# Nanobody variants against a Prevotellaceae tetratricopeptide repeat protein

The target is a tetratricopeptide repeat protein from Prevotellaceae.

Target sequence: MDLNDMNPVLLVAALTQQIAGQEKRAESCSEDAENKAALSKNLLRRGNLLMQMGDKEGAGKDMQRYLQLNPEKIEELTGEFKAEGREHCR

Starting nanobody, numbered sequentially along the chain: QVQLQESGGGLVQPGSSLRLSCAASGFTFSEYNMHWVRQAPGKGPEWVSIIIAYSGFTNYATSVKGRFSISRDNPSKTLYLQMNSLRPEDSAVYYCARSPFDDFNVRRFLLPDYRGQGTQVTVSS

The two are predicted to dock like this:
């Protein structure tokens, strides 16, 4: 086994444990911005691994949770989406 | 050849409802996130709603939340937008669009890579 390879199943399990703790923290202290950022990062990491493993529904649920935690990302996309068609006064 | 074809637009009075449809072909519909985007005359495109692949999570622009409902039917490869309580500011050409579900770069995941020709919705004052 390549020393740089990590078993994706084991990596997902480790992220799942971290995410469970972070979700529990978010339930008790939703204002913890550092926990929210760490949880968000781990959801994207686990979602990407689940995608690579063929678990697209699991990946979709992780992205869903990410977007629930970060609703402003949709608003940011709206601004960038209309950059080509933006009307500019002068 | 990827195609997205919108239909169901029309001229309606304020407070009316409309249901838009988008027929998809040339790609595996169930594997793509789907969006509605609208563009009013003289303005840039405005994102309206998303439904992501697999989980079916939906979200909406603040201006339409509570009035519009996005849905999809994967067997018929059709995307829908139910628009209720229409207002004159909802007047626009409405486009359906897709974005890939194959890369967890959030920007790429959310930005459409194809859109249809659009269907006109006009809410008369």
């Amino acid at each position: 086994m390549d020393l740089n390879d990590m078993n994706p199943v084991l990596l997902v399990a480790a992220l799942t444990q971290q995410i469970a703790g972070q979700e529990k923290r978010a339930e008790s202290c939703s204002e913890d911005a550092e926990n929210k950022a760490a949880l968000s990062k781990n959801l994207l990491r686990r979602g990407n691994l689940l995608m690579q493993m063929g678990d697209k529904e699991g990946a979709g649920k992780d992205m869903q949770r990410y977007l629930q935690l970060n609703p402003e990302k949709i608003e940011e996309l709206t601004g960038e989406f209309k950059a080509e068609g933006r009307e500019h006064c002068r | 050849q990827v195609q997205l074809q919108e239909s169901g637009g029309g001229l309606v009075q304020p407070g009316s409802s409309l249901r838009l449809s988008c027929a998809a072909s040339g790609f595996t519909f169930s594997e793509y996130n789907m969006h509605w985007v609208r563009q009013a005359p003289g303005k840039g495109p405005e994102w309206v709603s998303i439904i992501i692949a697999y989980s079916g999570f939906t979200n909406y622009a603040t201006s339409v939340k509570g009035r519009f409902s996005i849905s999809r039917d994967n067997p018929s490869k059709t995307l829908y937008l139910q628009m209720n309580s229409l207002r004159p500011e909802d007047s626009a050409v409405y486009y359906c669009a897709r974005s890939p579900f194959d890369d967890f770069n959030v920007r790429r995941f959310l930005l459409p890579d194809y859109r249809g020709q659009g269907t006109q919705v006009t809410v008369s004052s």

Plausible as they may look, all structures and binding effects here are computed predictions, not measurements.

## 1. S55N

Looking at S55N in the binder's CDR2, the predicted binding verdict is strongly unfavorable. The serine lies against target G60 and hydrogen-bonds to target Q64, whereas the asparagine variant cannot be placed reliably. A side chain facing a helical glycine sits close to the backbone, so I suspect there is little room for anything bigger. The starting design remains the incumbent.

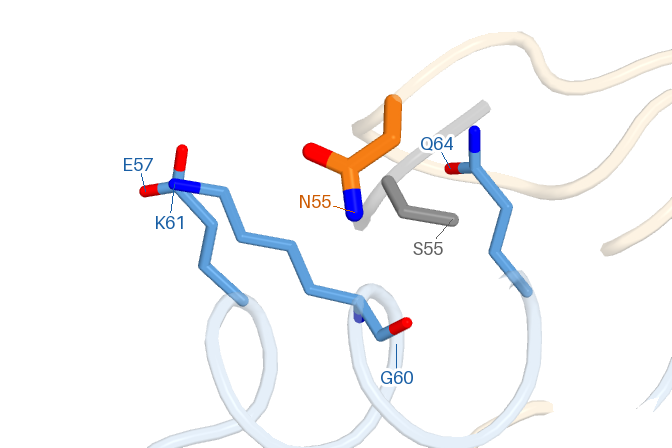
S55N near target E57, G60, K61 and Q64, with the old side chain gray, the new one orange and target residues blue. Dashes in these pictures mark polar contacts in a single prediction; the discussion ignores those that don't recur across predictions.

## 2. S55E and F109H

Taken as a pair, S55E and F109H are expected to leave the binder holding far less tightly than the incumbent. Binder S55 normally meets target G60 and Q64, and F109 in CDR3 rests on target M63. No dependable pose emerges for the variant. Crowding at 55 and added polarity against the methionine are both possible causes, and neither substitution is kept.

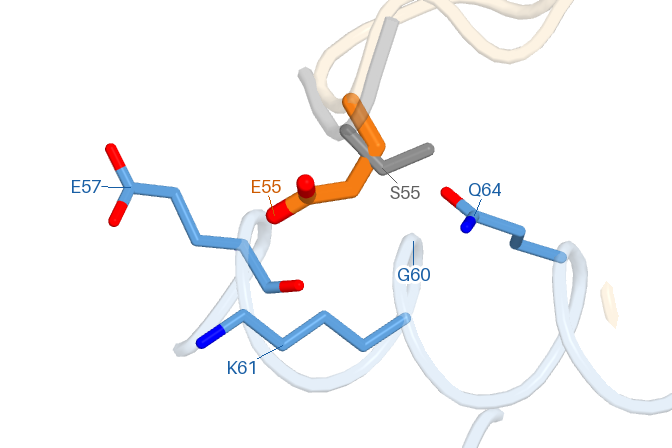
S55E beside target E57, G60, K61 and Q64.

## 3. F101E

Adding F101E to the binder is predicted to make binding much weaker. This CDR3 phenylalanine covers target M51, K56, A59 and G60, a largely nonpolar patch. Glutamate gives no trustworthy pose to inspect, but burying a carboxylate there would presumably cost more than the nearby lysine could repay.

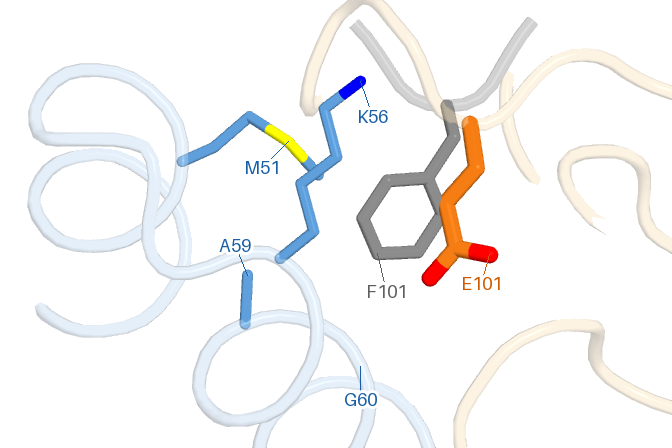
F101E with target M51, K56, A59 and G60.

## 4. F101Y

F101Y is predicted to be a severe impairment. Tyrosine retains the ring that lies over target M51, K56, A59 and G60, yet the model again finds no convincing placement. Since only a hydroxyl is added, I infer that this site tolerates polar atoms poorly, which would also account for the glutamate result. Binder F101 stays.

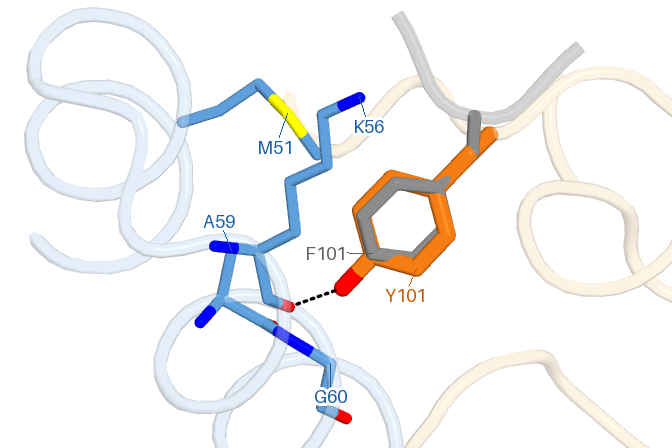
F101Y with target M51, K56, A59 and G60.

## 5. F57W

The computed verdict on F57W is improved binding. In CDR2, phenylalanine contacts target Q64, L67 and Q68; tryptophan keeps these and reaches I74 as well, suggesting that the larger ring covers more hydrophobic surface.

The pose adjusts, bringing binder R107 against target L77, while binder Y54 leaves target E57 and binder L111 leaves target F81. This variant becomes the incumbent.

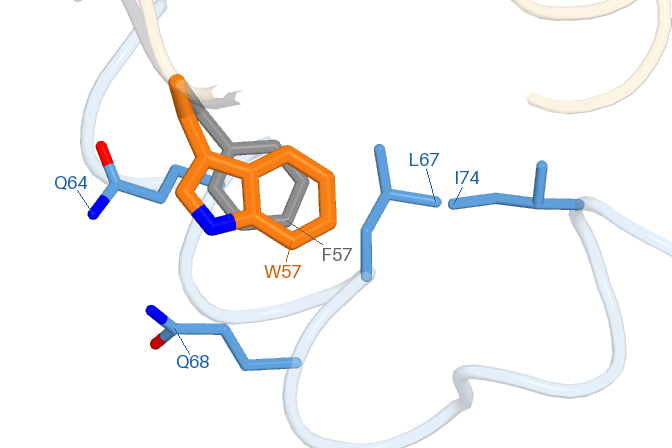
F57W among target Q64, L67, Q68 and I74.

## 6. E31D and L111N

Looking at E31D with L111N, the modelled verdict is favorable. In CDR1, E31 has no stable partner, but the shorter aspartate forms a salt bridge with target K56. Binder position 111 only grazes target L77, as either leucine or asparagine.

The binder also resettles, adding contacts from its S55, F101 and F104 to target K61, M63 and M51, respectively. The salt bridge is an attractive explanation, but the effects of the substitutions cannot be separated. Both are carried forward alongside W57.

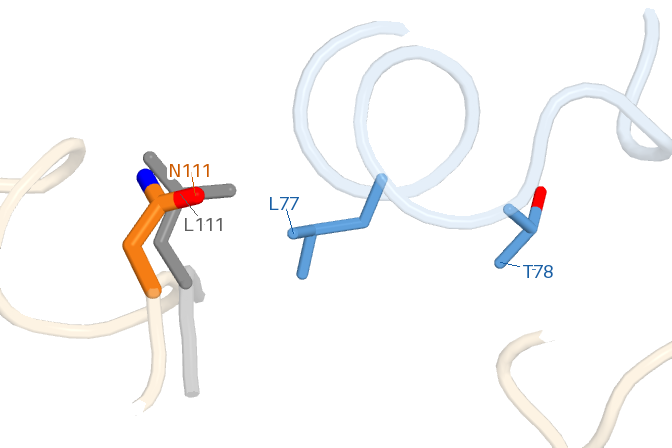
L111N beside target L77 and T78.

## 7. F104L

Taken alone, the F104L variant is predicted to bind less tightly than the incumbent. The CDR3 ring spans target L44, G47, N48, M51, A59 and M63, and leucine gives up L44 and M51. New hydrogen bonds, one through the backbone between binder L104 and target N48 and another from binder Y54 to target K56, apparently cannot make up for the lost nonpolar coverage. The phenylalanine is retained.

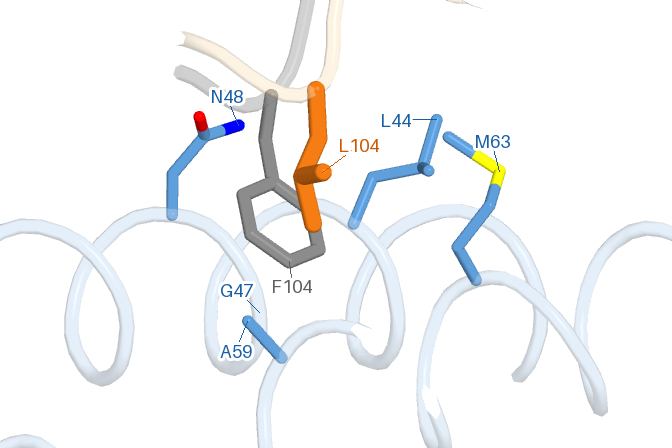
F104L with target L44, G47, N48, A59 and M63, the old binder superposed on the new pose.

## 8. W57M

Putting W57M into the binder is expected to weaken binding considerably. Methionine still touches target Q64 and L67 but loses the tryptophan's contacts with Q68 and I74. The pose moves, and the hydrogen bond from binder S55 to target Q64 disappears. A thin, flexible chain seems a poor replacement for a broad ring, even though it is hydrophobic.

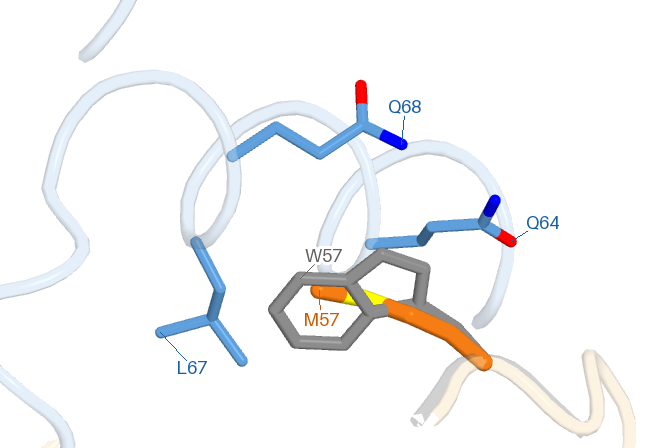
W57M with target Q64, L67 and Q68, the old binder superposed on the new pose.

## 9. W57S

For W57S, the prediction is a major impairment. Of the target residues under the tryptophan, Q64, L67, Q68 and I74, serine reaches only Q64. The binder repositions, its I52 gaining target G60 and M63 while its D31 loses the salt bridge to target K56. I read this as a sign that the large ring helps set the whole binder's orientation. W57 stays.

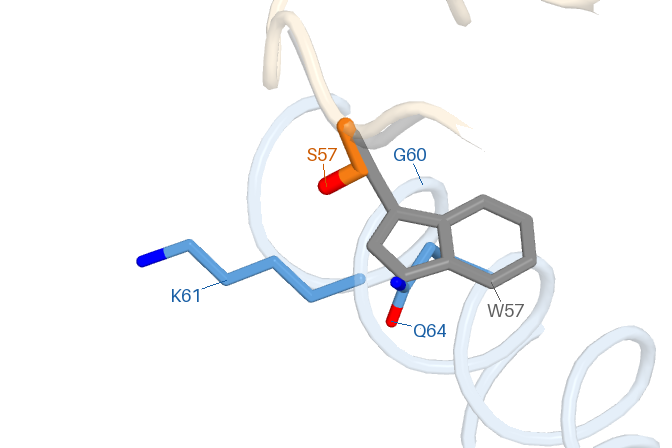
W57S with target G60, K61 and Q64, the old binder superposed on the new pose.

## 10. D31W

The predicted verdict on D31W is reduced binding. The salt bridge to target K56 goes, and tryptophan finds no lasting contact in exchange. Binder Y54 and F104 also lose target M51, and binder F101 loses target M63. The result suggests that a well-placed charge is worth more here than bulk, and the incumbent keeps its aspartate.

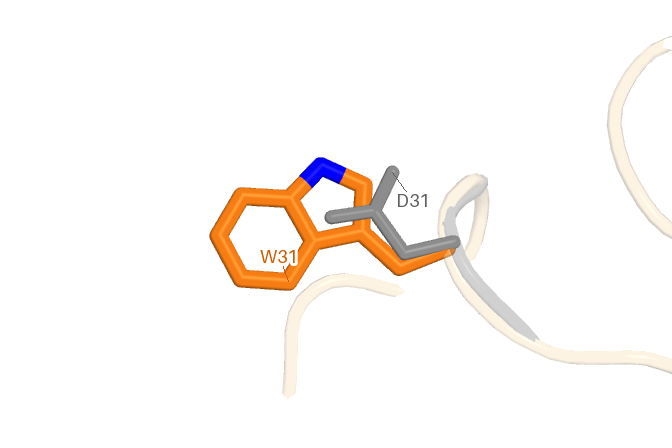
D31W, the old binder superposed on the new pose, with no target residue near enough to draw.

## 11. Y54E and S55D

Looking at Y54E together with S55D, the computed verdict is heavily unfavorable. In the incumbent, Y54 leans on target M51 and K56, while S55 contacts target G60 and K61 and hydrogen-bonds to Q64. The variant has no reliable pose, so its contacts offer no explanation. The target's lysines do not appear sufficient to make this acidic pair welcome, perhaps because target E57 is also close.

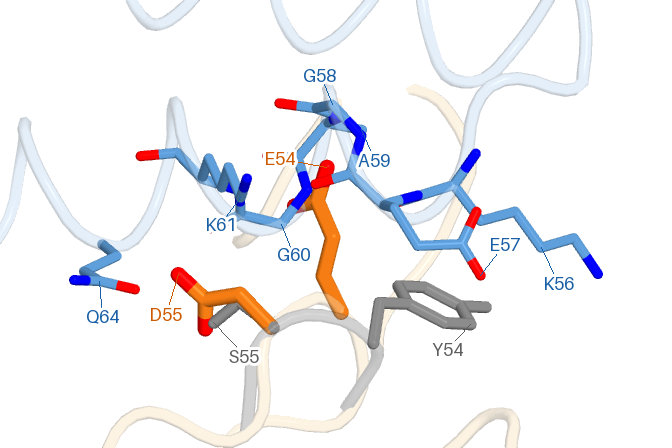
Y54E and S55D near target K56, E57, G60, K61 and Q64, the variant superposed on the earlier design's pose.

## 12. F109I

On its own, F109I is predicted to loosen binding relative to the incumbent. Binder F109 here bridges target M63 and L67, whereas isoleucine touches only M63; binder S55 also slips off target K61. The branched side chain is suitably nonpolar but probably lacks the ring's reach, and it is not adopted.

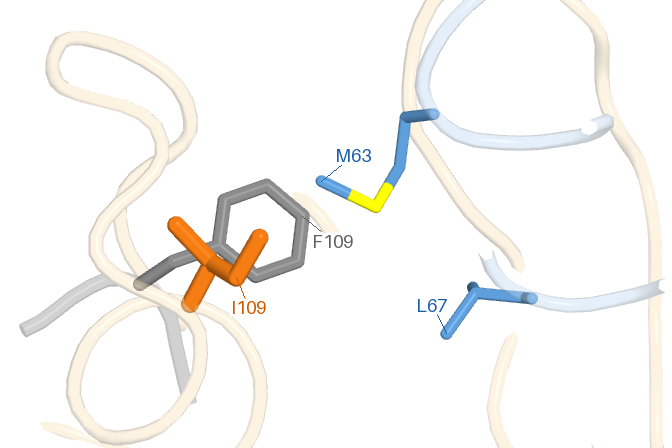
F109I beside target M63 and L67.

## 13. Y54Q

Introducing Y54Q makes the modelled binding far weaker. Tyrosine lies against target M51 and K56; glutamine keeps K56 but trades the methionine for E57. Next door, binder S55 loses its packing against target G60 and K61. The aromatic ring may therefore both cover the methionine and help seat CDR2. The incumbent is unchanged.

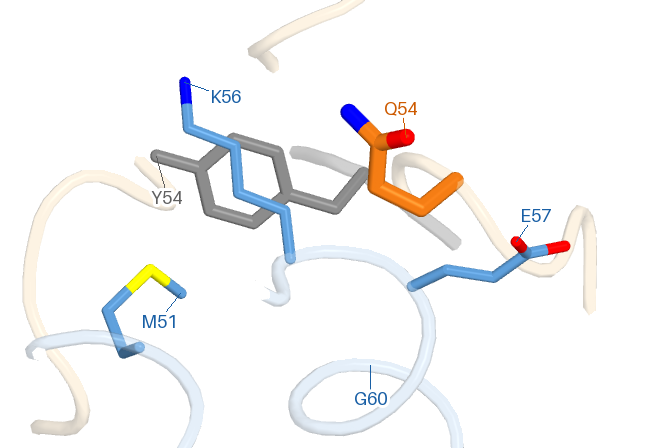
Y54Q with target M51, K56, E57 and G60.

## 14. W57F and V106I

W57F with V106I is a probable impairment in the model. Returning to phenylalanine drops the contact with target I74, consistent with variant 5. In CDR3, valine touches target L44, M63, Y66 and K73, while isoleucine, although larger, retains only M63 and Y66. The reversion could explain the result by itself, so the effect of V106I remains open. Neither is kept.

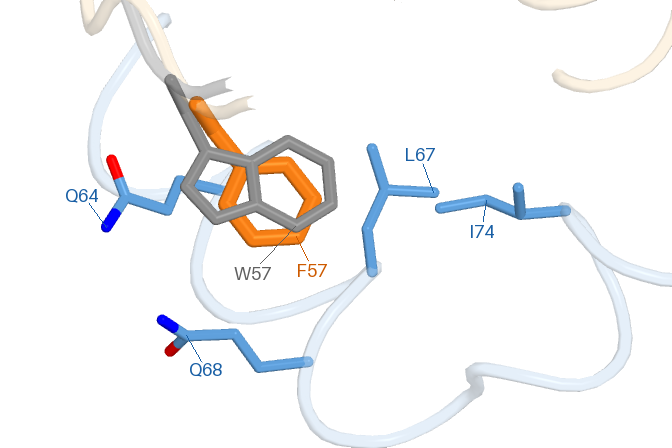
W57F among target Q64, L67, Q68 and I74.

## 15. W57R and F104I

The expected verdict on W57R with F104I is sharply reduced binding. Arginine keeps target Q64 but abandons L67, Q68 and I74, and puts its positive charge near target K61. Isoleucine at binder 104 holds only target N48 out of the ring's broad footprint. The binder moves, and its D31 salt bridge to target K56 breaks. Repulsion and lost aromatic packing may both contribute, and the pair is set aside.

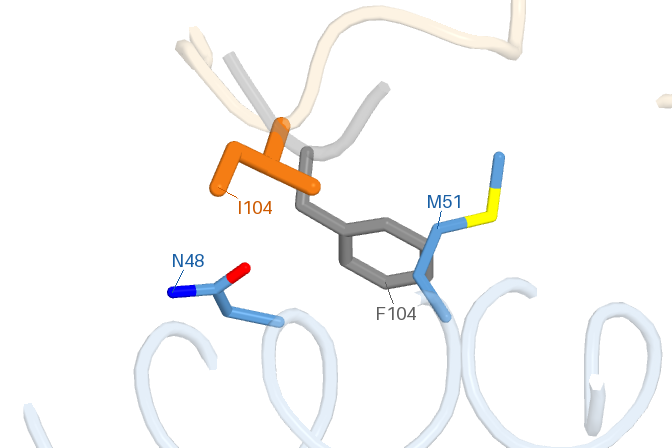
F104I with target N48 and M51, the old binder superposed on the new pose.

## 16. D103L

Looking at D103L, the predicted binding verdict is favorable. The CDR3 aspartate merely brushes target N48, whereas leucine settles onto target L44, G47 and M63. This is partly a handover, since binder F104 relinquishes target L44, G47 and M51. The benefit plausibly comes from replacing a little-used charge with a side chain suited to this nonpolar patch. The variant becomes the incumbent.

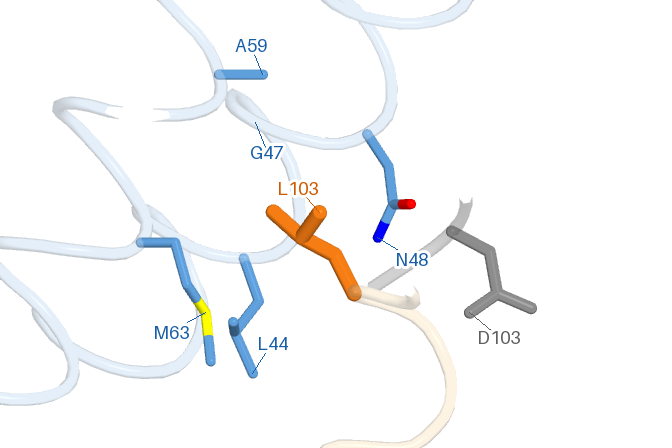
D103L with target L44, G47, N48, A59 and M63, the old binder superposed on the new pose.

## 17. D31M and V106W

Taken together, D31M and V106W are expected to give much looser binding than the incumbent's. Methionine cannot form the salt bridge to target K56 and finds no consistent partner. Binder V106 nestles against target L44, M63 and Y66, but tryptophan contacts K73 instead, as though too bulky for the valine's place. Either loss could matter, and both substitutions are dropped.

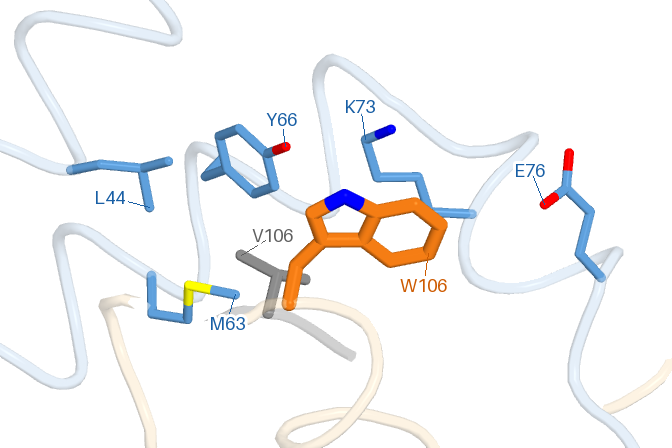
V106W with target L44, M63, Y66, K73 and E76.

## The best design and what the target favors

The best design overall is variant 16, which carries E31D, F57W, D103L and L111N and is predicted to bind far better than the starting nanobody.

Final sequence: QVQLQESGGGLVQPGSSLRLSCAASGFTFSDYNMHWVRQAPGKGPEWVSIIIAYSGWTNYATSVKGRFSISRDNPSKTLYLQMNSLRPEDSAVYYCARSPFDLFNVRRFLNPDYRGQGTQVTVSS

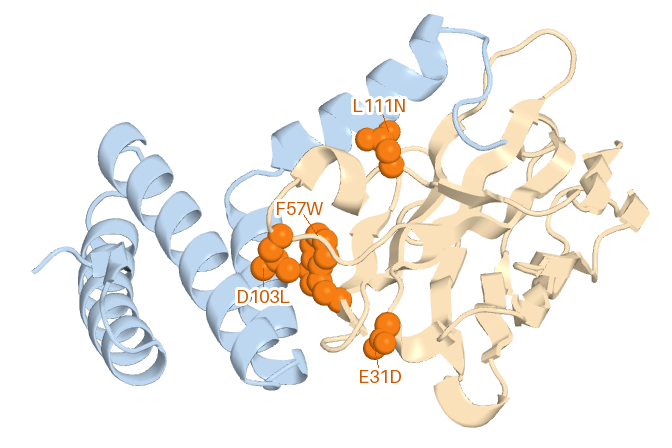
The whole final complex, with the target pale blue, the binder pale orange and side chains that differ from the start as orange spheres.

The predictions favor broad hydrophobic coverage of the target's helices. In CDR2, that means tryptophan at 57, extending from target Q64 and L67 to I74, and tyrosine at 54 against target M51 and K56. Between them, a small serine at 55 appears to suit the close approach to target G60 while hydrogen-bonding to Q64.

In CDR3, they favor phenylalanine at 101 over target M51, A59 and G60, and leucine at 103 on target L44, G47 and M63. Phenylalanine also outranks the aliphatic replacements tried at binder 104 and 109, although those comparisons precede L103. A compact valine seems suitable at binder 106, on evidence from paired substitutions only.

Around this core, the model places salt bridges from binder D31 to target K56 and from binder R107 to target E80. Binder V37, P45, W47 and P112 gather around target F81, and binder L110 meets target L67 and K73. Of these positions only 31 is varied, so the preferences of the others are untested.

The predictions argue against added polarity at binder 101, even a hydroxyl, against larger residues at 55, and against smaller or positively charged ones at 57. Extra hydrophobic bulk seems to help only where it has nonpolar target surface to lie on and room to fit.